The target is an RNA-binding protein from Thermoplasmata, a class of archaea, and the chain used here may be a single domain of it.

Target sequence: MKNRHAMKTKEKKIFLSKLKELYPEINIGKKVKVEVAEMEKYRVIIIEDSLDFFLFDDLPVPVIPAVKKYGLKSRYVEVDEGAIKFILKGADVMLPGIVDADGEIKKDQPVWVRGEGYPAVLATGVALVDGEEMKRGGKGKAVKNLHHIGDKLWKYLMGNIY

The starting design is a helical minibinder of 83 residues: MNAEEVKERLGELAERLGEIEDEDEAQNEIVDFLVEAVPDKRNIFRKMAVIRSAIREARRKGQERVARRLRTLLMMLAAAFFL

Predicted structure:
């Protein structure tokens, strides 16, 4: 992790406003410390010393632990058991592998991925199609896999020397 | 996989993990094993204990790369059930 620095007041206000718009469940006071840093290929957002988001073209995408930390409910994508292996190897989520999705998802929004019958958040990424298309099914890619259990960012978050 | 199956298959995995040079290939082996272990949610703590024991054995033998890769397996299994 390098170039870690605090957001300036105006930048922080804009960022927190965007977070609230994207994640209405989040209740973060305006006086919290928000920092930006670089790690591997990620620009990361650190809130009160916790790495909670990374940026994809300035879009805040939650890290896996942040989904449960903030109780995020919106924009879930649920995949069948057969898809889990490929997601944990970094593959994008394919439409045939989806068993349910939040119908409110719009293309290019951040989403989180869970497996049918498992409590774990498997991955976070961005939608490539709307949630209604995910529910209808079909062929093709549905979610760009940006971060998954077992990737380098995840291993860092688990506080290990790995 | 139940805990006994995990114990039996873990020796084979540890052997392969000691031979694999490529980190992405090793990670794929860990994922494949994990996916076979996760569907049977019974005895999850027993499975974790078996993996923890294999990590200690690898360290005792000076096989630090094997130990690290087995610890990744343990953490991912824990994440599947507790995160």
């Amino acid at each position: 992790m390098k170039n870690r620095h605090a957001m300036k007041t105006k930048e922080k206000k804009i960022f927190l406003s965007k977070l609230k718009e994207l994640y209405p469940e989040i209740n973060i006071g305006k006086k919290v410390k928000v920092e930006v840093a670089e790690m591997e290929k990620y620009r990361v957002i650190i809130i009160e010393d916790s790495l909670d988001f990374f940026l994809f073209d300035d879009l805040p995408v939650p890290v896996i632990p942040a989904v449960k930390k903030y109780g995020l409910k919106s924009r879930y994508v649920e995949v069948d058991e057969g898809a889990i292996k490929f997601i944990l190897k970094g593959a994008d989520v394919m439409l045939p592998g989806i068993v349910d999705a939040d119908g409110e998802i719009k293309k290019d929004q951040p989403v989180w991925v869970r497996g049918e019958g498992y409590p774990a958040v498997l991955a976070t990424g961005v939608a490539l199609v709307d949630g209604e298309e995910m529910k209808r099914g079909g062929k093709g890619k549905a979610v760009k896999n940006l971060h998954h259990i077992g990737d380098k960012l995840w291993k860092y978050l688990m506080g290990n020397i790995y | 996989m139940n805990a006994e199956e995990v114990k039996e298959r873990l020796g084979e995995l540890a052997e392969r993990l000691g031979e694999i040079e490529d980190e992405d290939e090793a990670q794929n082996e860990i994922v494949d094993f994990l996916v076979e272990a996760v569907p049977d949610k019974r005895n999850i703590f027993r499975k974790m204990a078996v993996i923890r024991s294999a990590i200690r054995e690898a360290r005792r033998k000076g096989q630090e790369r094997v130990a690290r890769r087995l610890r990744t397996l343990l953490m991912m299994l824990a994440a599947a059930f507790f995160l």

The site on the target combines a helical stretch carrying K85, L88 and K89, a loop running from G117 to A120, and a largely hydrophobic patch around I149, G150, W154 and M158. The binder lays helix 2 against the lysine-rich stretch and reaches the target's Y118 with the end of that helix. Helix 4 covers the hydrophobic patch, and the binder's C-terminus meets target K68. All the structures and outcomes described here come from prediction, and none has been measured.

The first variant, V31E/V35E, puts glutamates in place of two valines on helix 2. V31 rests against the target's K85, L88 and K89, and V35 against K85. Predicted affinity falls sharply relative to the start. The variant cannot be placed on the target with any confidence, so there are no new contacts to read. Acids facing lysines may look attractive, but the valines probably use the leucine and the hydrocarbon stems of those lysines, a surface where a carboxylate is costly to bury.

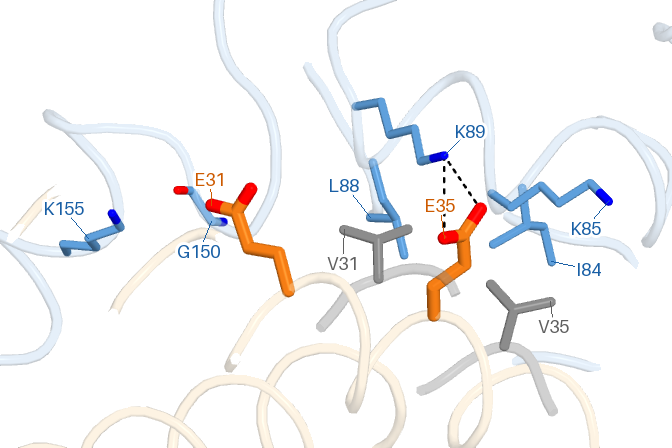
V31E/V35E near target K85, L88 and K89, with old side chains in gray, new ones in orange and target residues in blue. Only one of the repeated predictions is pictured each time, with dashes for its possible hydrogen bonds; the discussion ignores those that don't recur across predictions.

F81N, also made on the starting design, replaces a helix 4 phenylalanine that only grazes the target's P119. Computed binding is essentially unchanged. The asparagine brushes the same proline, which suggests that the ring contributes little in this setting. The substitution is not kept.

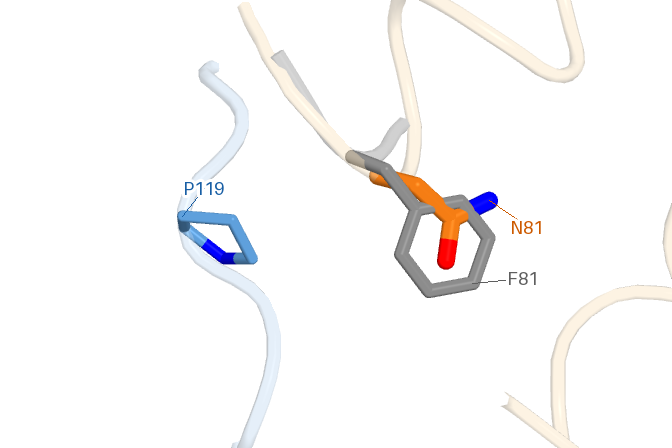
F81N beside target P119.

R71V removes a helix 4 arginine that hydrogen-bonds to the target's N160 and Y162 and lies against the tyrosine. Predicted affinity holds steady, and the start remains the best design so far. Valine retains only a glancing contact with N160. These hydrogen bonds at the target's C-terminal end probably gain little over the ones the same groups could make with water.

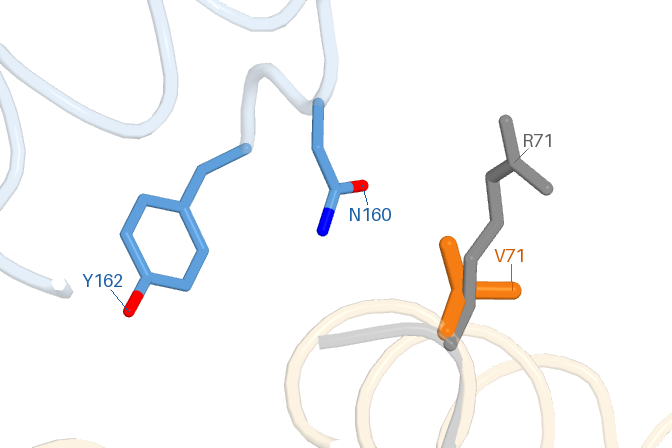
R71V with target N160 and Y162.

P39K changes a proline at the end of helix 2 that is in marginal contact with the target's E81 and Y118. The modelled interface improves greatly, and this becomes the best design so far. The lysine is just as loosely in touch with those residues, so the contacts do not explain the gain. Replacing proline restores a backbone NH and may let the end of the helix settle differently, and a positive charge near target E81 could also help.

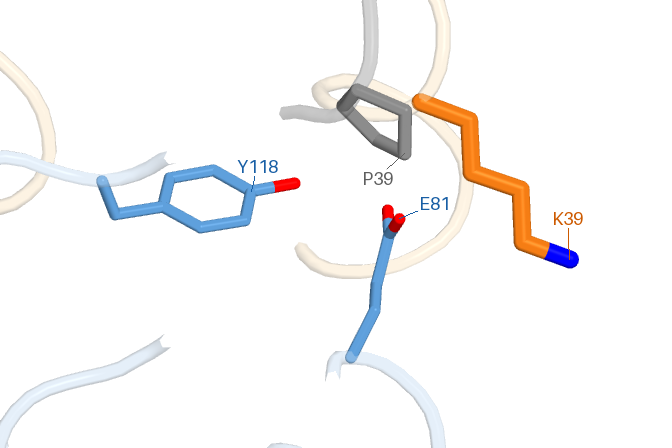
P39K near target E81 and Y118.

With K39 carried forward, F81N is tried in a complex where the binder's F81 lies against target Y118. The substitution is predicted to destabilize the complex severely. Asparagine gives up the tyrosine and makes only slight contact with target P119. The ring seems to have acquired a job once P39K was in place, which would explain why a substitution that was harmless on the starting design is expensive here.

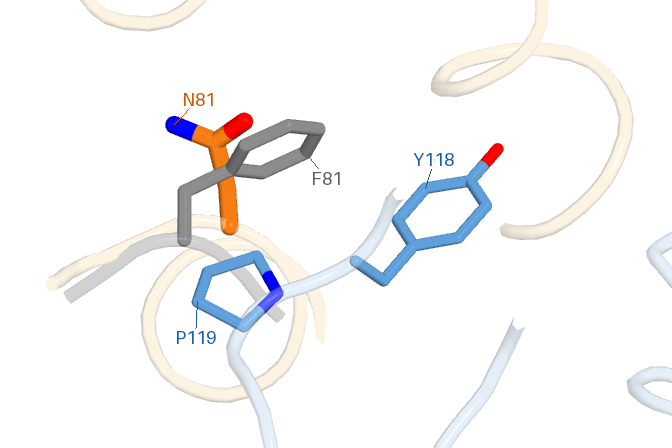
F81N with target Y118 and P119.

A79L enlarges a helix 4 alanine that sits against the target's W154. Computed binding goes down steeply compared with the P39K design. Leucine still meets W154, so the loss is not a matter of a missing partner. More likely a methyl group already fills the available room, and a branched side chain keeps the helix from seating closely.

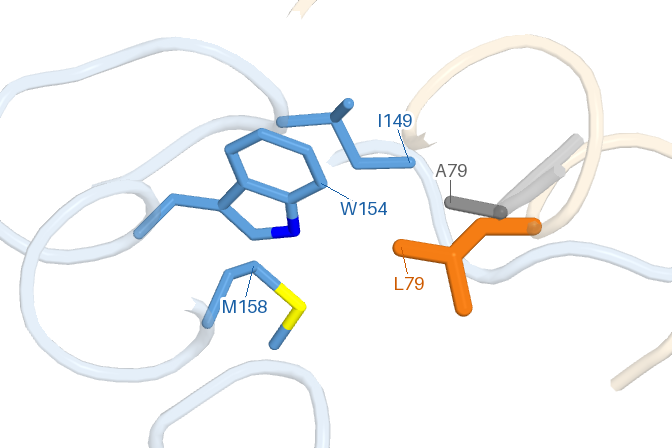
A79L among target I149, W154 and M158.

F82G strips the side chain from a helix 4 phenylalanine that just reaches target K68. There is no appreciable change in predicted affinity, and the P39K design stays in place. Glycine skims the target's K68 and P119, while the binder's A79 loses its packing against W154. The ring appears dispensable, and the tolerated loosening at A79 fits the idea that the trouble with leucine there is crowding.

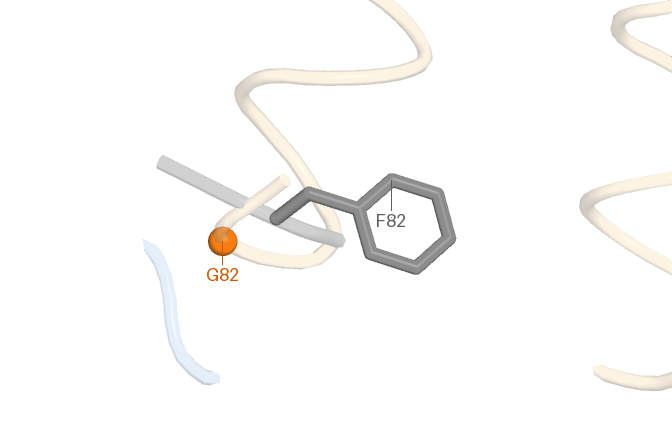
F82G, with no target residue near enough to be drawn.

V38F places an aromatic ring late in helix 2, where valine nestles against target Y118 and hydrogen-bonds to it through the binder's backbone. The modelled interface deteriorates. Phenylalanine keeps neither interaction and only grazes the target's E81 and Y118. A large, rigid ring probably cannot fit beside the tyrosine as valine does.

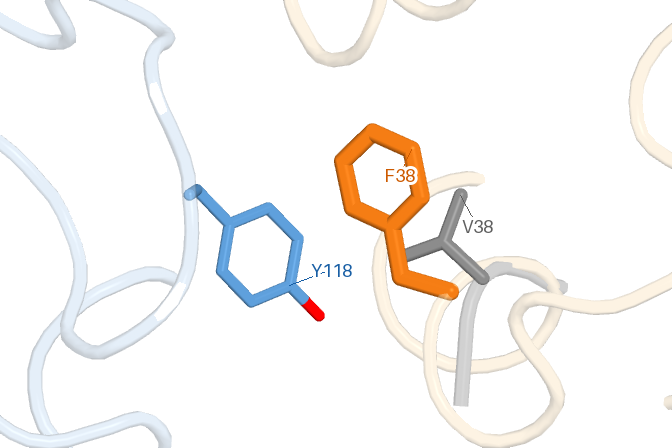
V38F next to target Y118.

A80M/F81N alters neighbouring positions on helix 4 of the P39K design. A80 is in light contact with the target's Y118, P119 and A120, and F81 leans on Y118. Together the substitutions are predicted to strengthen binding, and both join K39 in the best design so far. Methionine packs against target Y118 and L122, while asparagine merely brushes P119. Because F81N alone is very damaging on the same background, the gain can be assigned to A80M. Its long, flexible side chain apparently fills a hydrophobic space beyond the reach of alanine and takes over the contact with the tyrosine.

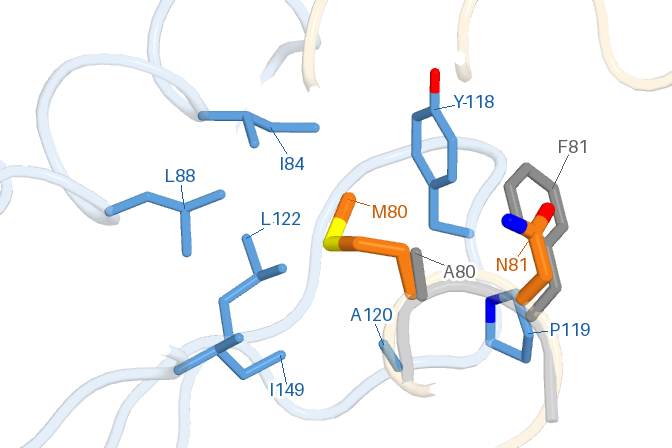
A80M/F81N with surrounding target residues, including Y118, P119, A120 and L122.

On this new background, K41L replaces a lysine in the loop after helix 2 that lies along target Y118. Predicted affinity falls. Leucine packs against the same tyrosine, so the contacts offer no clear cause. The charge of lysine may matter near the target's E81, or a polar side chain may simply suit this loop better.

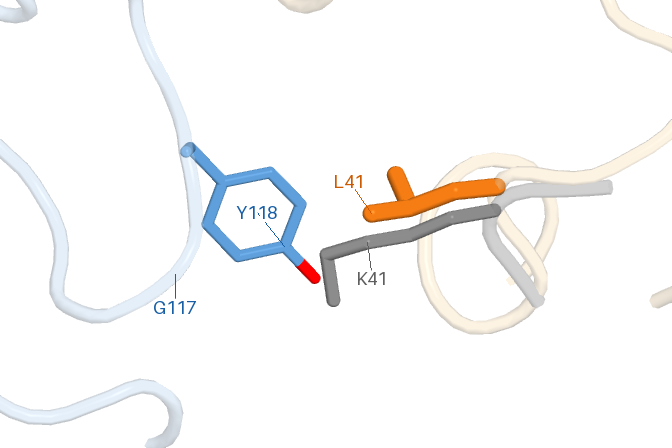
K41L beside target G117 and Y118.

D32L/F82Y changes both contact helices. On helix 2, D32 forms a salt bridge with target K89, while F82 on helix 4 now has no consistent partner. The pair is predicted to weaken binding and is not kept. Leucine hardly reaches K89, tyrosine settles against the target's K68 and P119, and the backbone of the binder's L83 loses its hydrogen bond to K68. The missing salt bridge is a plausible cause, but its effect cannot be separated from the rearrangement at the binder's C-terminus.

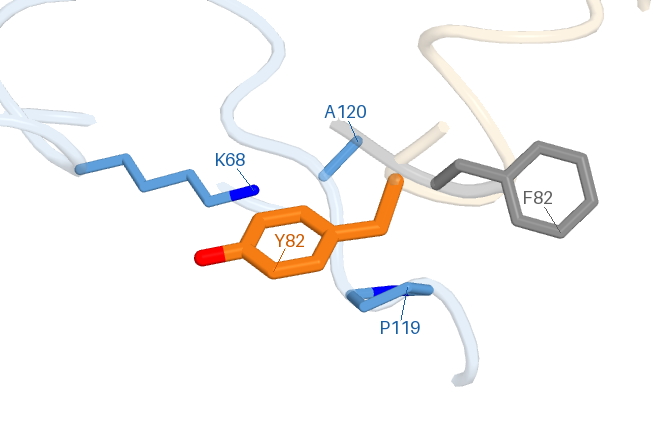
F82Y with target K68, P119 and A120.

L83S makes the binder's terminal residue small and polar. The leucine engages the target through a hydrogen bond from its own backbone to K68. Computed binding stays about level, so leucine is retained. Serine preserves that bond and adds packing against target A120. An interaction made by the main chain would be expected to depend little on the side chain.

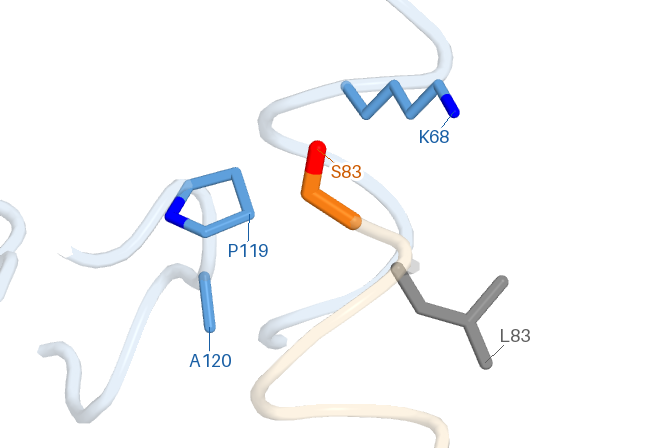
L83S near target K68, P119 and A120.

V38L puts a larger aliphatic residue where valine has both packing and a backbone hydrogen bond with target Y118. The modelled interface is neither better nor worse than in the best design so far. Leucine keeps the packing without the hydrogen bond, and the binder's K41 gains a salt bridge to target E81. These changes may offset each other, and leucine seems easier to accommodate than phenylalanine. Valine stays.

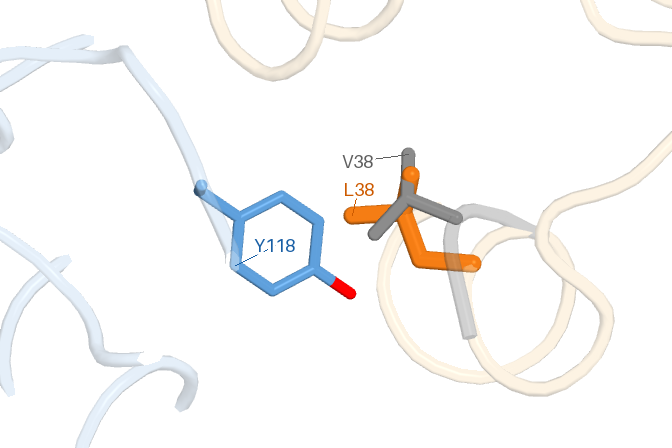
V38L against target Y118.

I44V trims a methyl group from a helix 3 residue that has no persistent contact with the target. Predicted affinity is much the same, and the substitution is not carried forward. Valine makes no lasting contact either, and the binder's fold presumably absorbs so conservative a change.

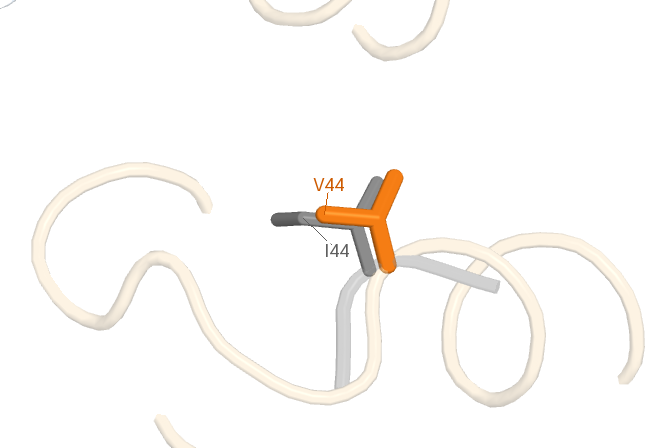
I44V, with no target residue within drawing distance.

M75Q/L83Q introduces two glutamines. M75 on helix 4 lies across the target's W154 and M158, and L83 makes the backbone hydrogen bond to target K68. The pair leaves computed binding about where it was, and neither is kept. Q75 packs against W154 and M158 and also reaches target Y162, while Q83 trades the hydrogen bond for packing against K68. Glutamine is close to methionine in length and can probably cover the same surface with its amide still exposed, although opposing effects of the two substitutions cannot be excluded.

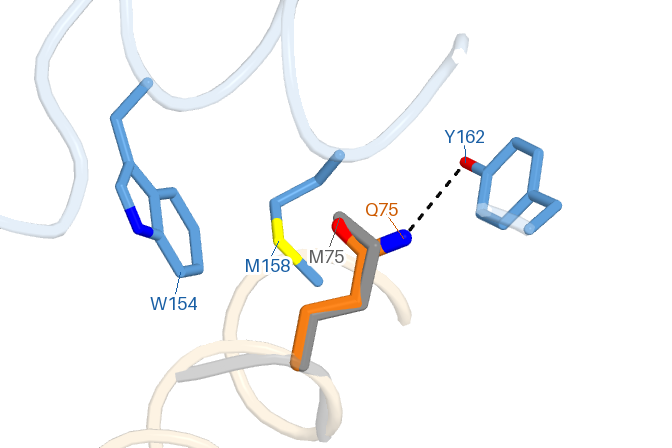
M75Q with target W154, M158 and Y162.

M80Q makes the same exchange at the helix 4 methionine that sits against target Y118 and L122. Here the modelled interface deteriorates drastically. Glutamine has only faint contacts with the target's L88, Y118, P119, A120 and L122, and the backbone hydrogen bond to K68 shifts from binder residue 83 to 82. With length roughly conserved, polarity is the likely problem: an amide would have to shed water to enter this hydrophobic recess and would get little in return.

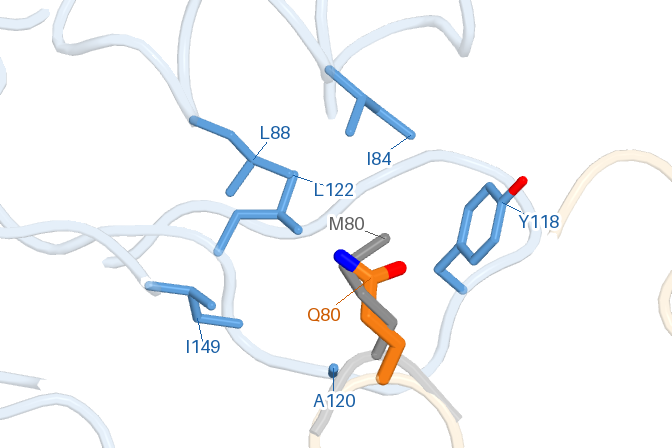
M80Q among target residues including L88, Y118, A120 and L122.

V38M puts a long, unbranched side chain in place of the helix 2 valine that contacts target Y118 through both side chain and backbone. Predicted affinity shows no real change, and valine again stays. Methionine preserves the packing and the hydrogen bond. Taken with the leucine and phenylalanine variants, this suggests that position 38 accepts extra hydrophobic bulk as long as the side chain can adapt its shape.

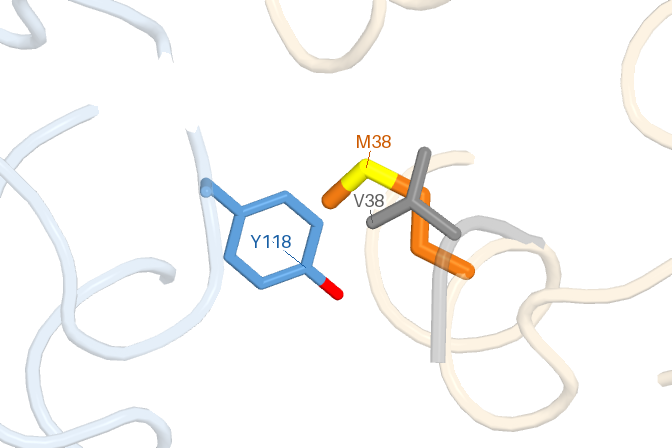
V38M alongside target Y118.

N28Y/V31D changes successive turns of helix 2, where N28 rests on target K89 and V31 on K85, L88 and K89. Computed binding goes down by a wide margin. Tyrosine maintains the contact with K89, but aspartate only skims L88 and K89, and the binder's Q27 loses its hydrogen bond to the backbone of target G150. The aspartate is the likelier culprit, since V31E/V35E also puts an acid at this position and fares similarly, but neither variant tests position 31 alone.

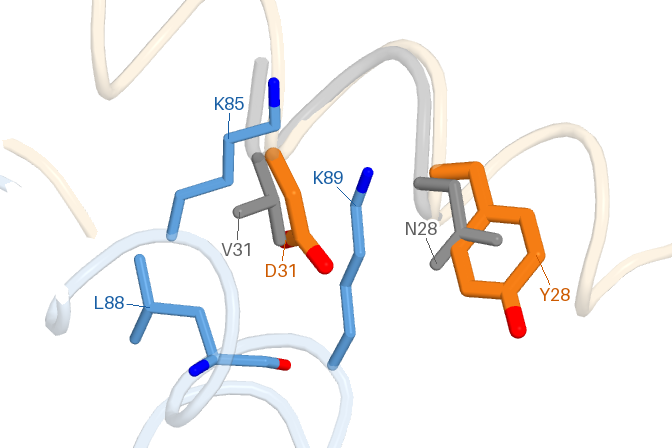
N28Y/V31D with target K85, L88 and K89.

The best design overall is P39K/A80M/F81N, which has a confidently modelled interface and is predicted to bind far better than the start.

Its sequence: MNAEEVKERLGELAERLGEIEDEDEAQNEIVDFLVEAVKDKRNIFRKMAVIRSAIREARRKGQERVARRLRTLLMMLAAMNFL

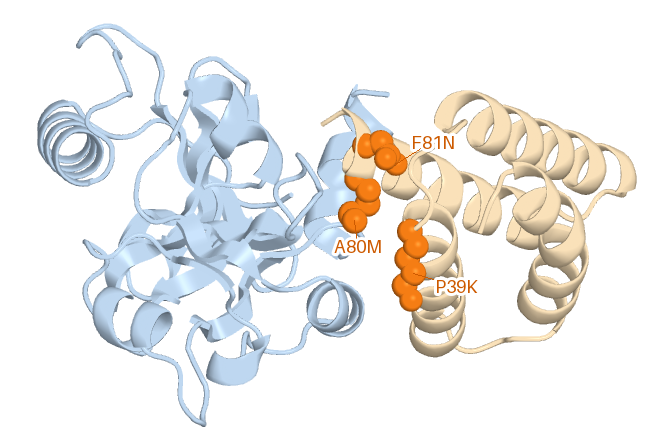
The whole final complex, with the target in pale blue, the binder in pale orange and the side chains that differ from the start as orange spheres.

Against this target, the predictions favor well-fitted hydrophobic contacts from two helices. On helix 4, position 80 calls for a long nonpolar side chain such as methionine to reach the target's Y118 and L122, and glutamine is a poor substitute. Position 79 is best kept small against target W154. The binder's M76 covers target I149, G150 and W154, and its Q27 hydrogen-bonds to G150 and K155, though neither is varied. On helix 2, the predictions favor valines at 31 and 35 against the target's K85 to K89 stretch, and an aspartate at 32 to pair with K89, with the caution that this evidence comes from paired substitutions. Around target Y118, they favor valine, leucine or methionine at binder position 38, lysine over proline at 39, and lysine over leucine at 41.

Binder positions 44, 71 and 83 look tolerant, as does 75 in the one pairing tried, and 82 can do without its ring. The changes to avoid are acids in place of the helix 2 valines at 31 and 35, phenylalanine at 38, bulk at 79 and a polar group at 80. Once K39 is present, the predictions also disfavor removing the ring at 81 unless methionine at 80 is there to pack against the target's Y118.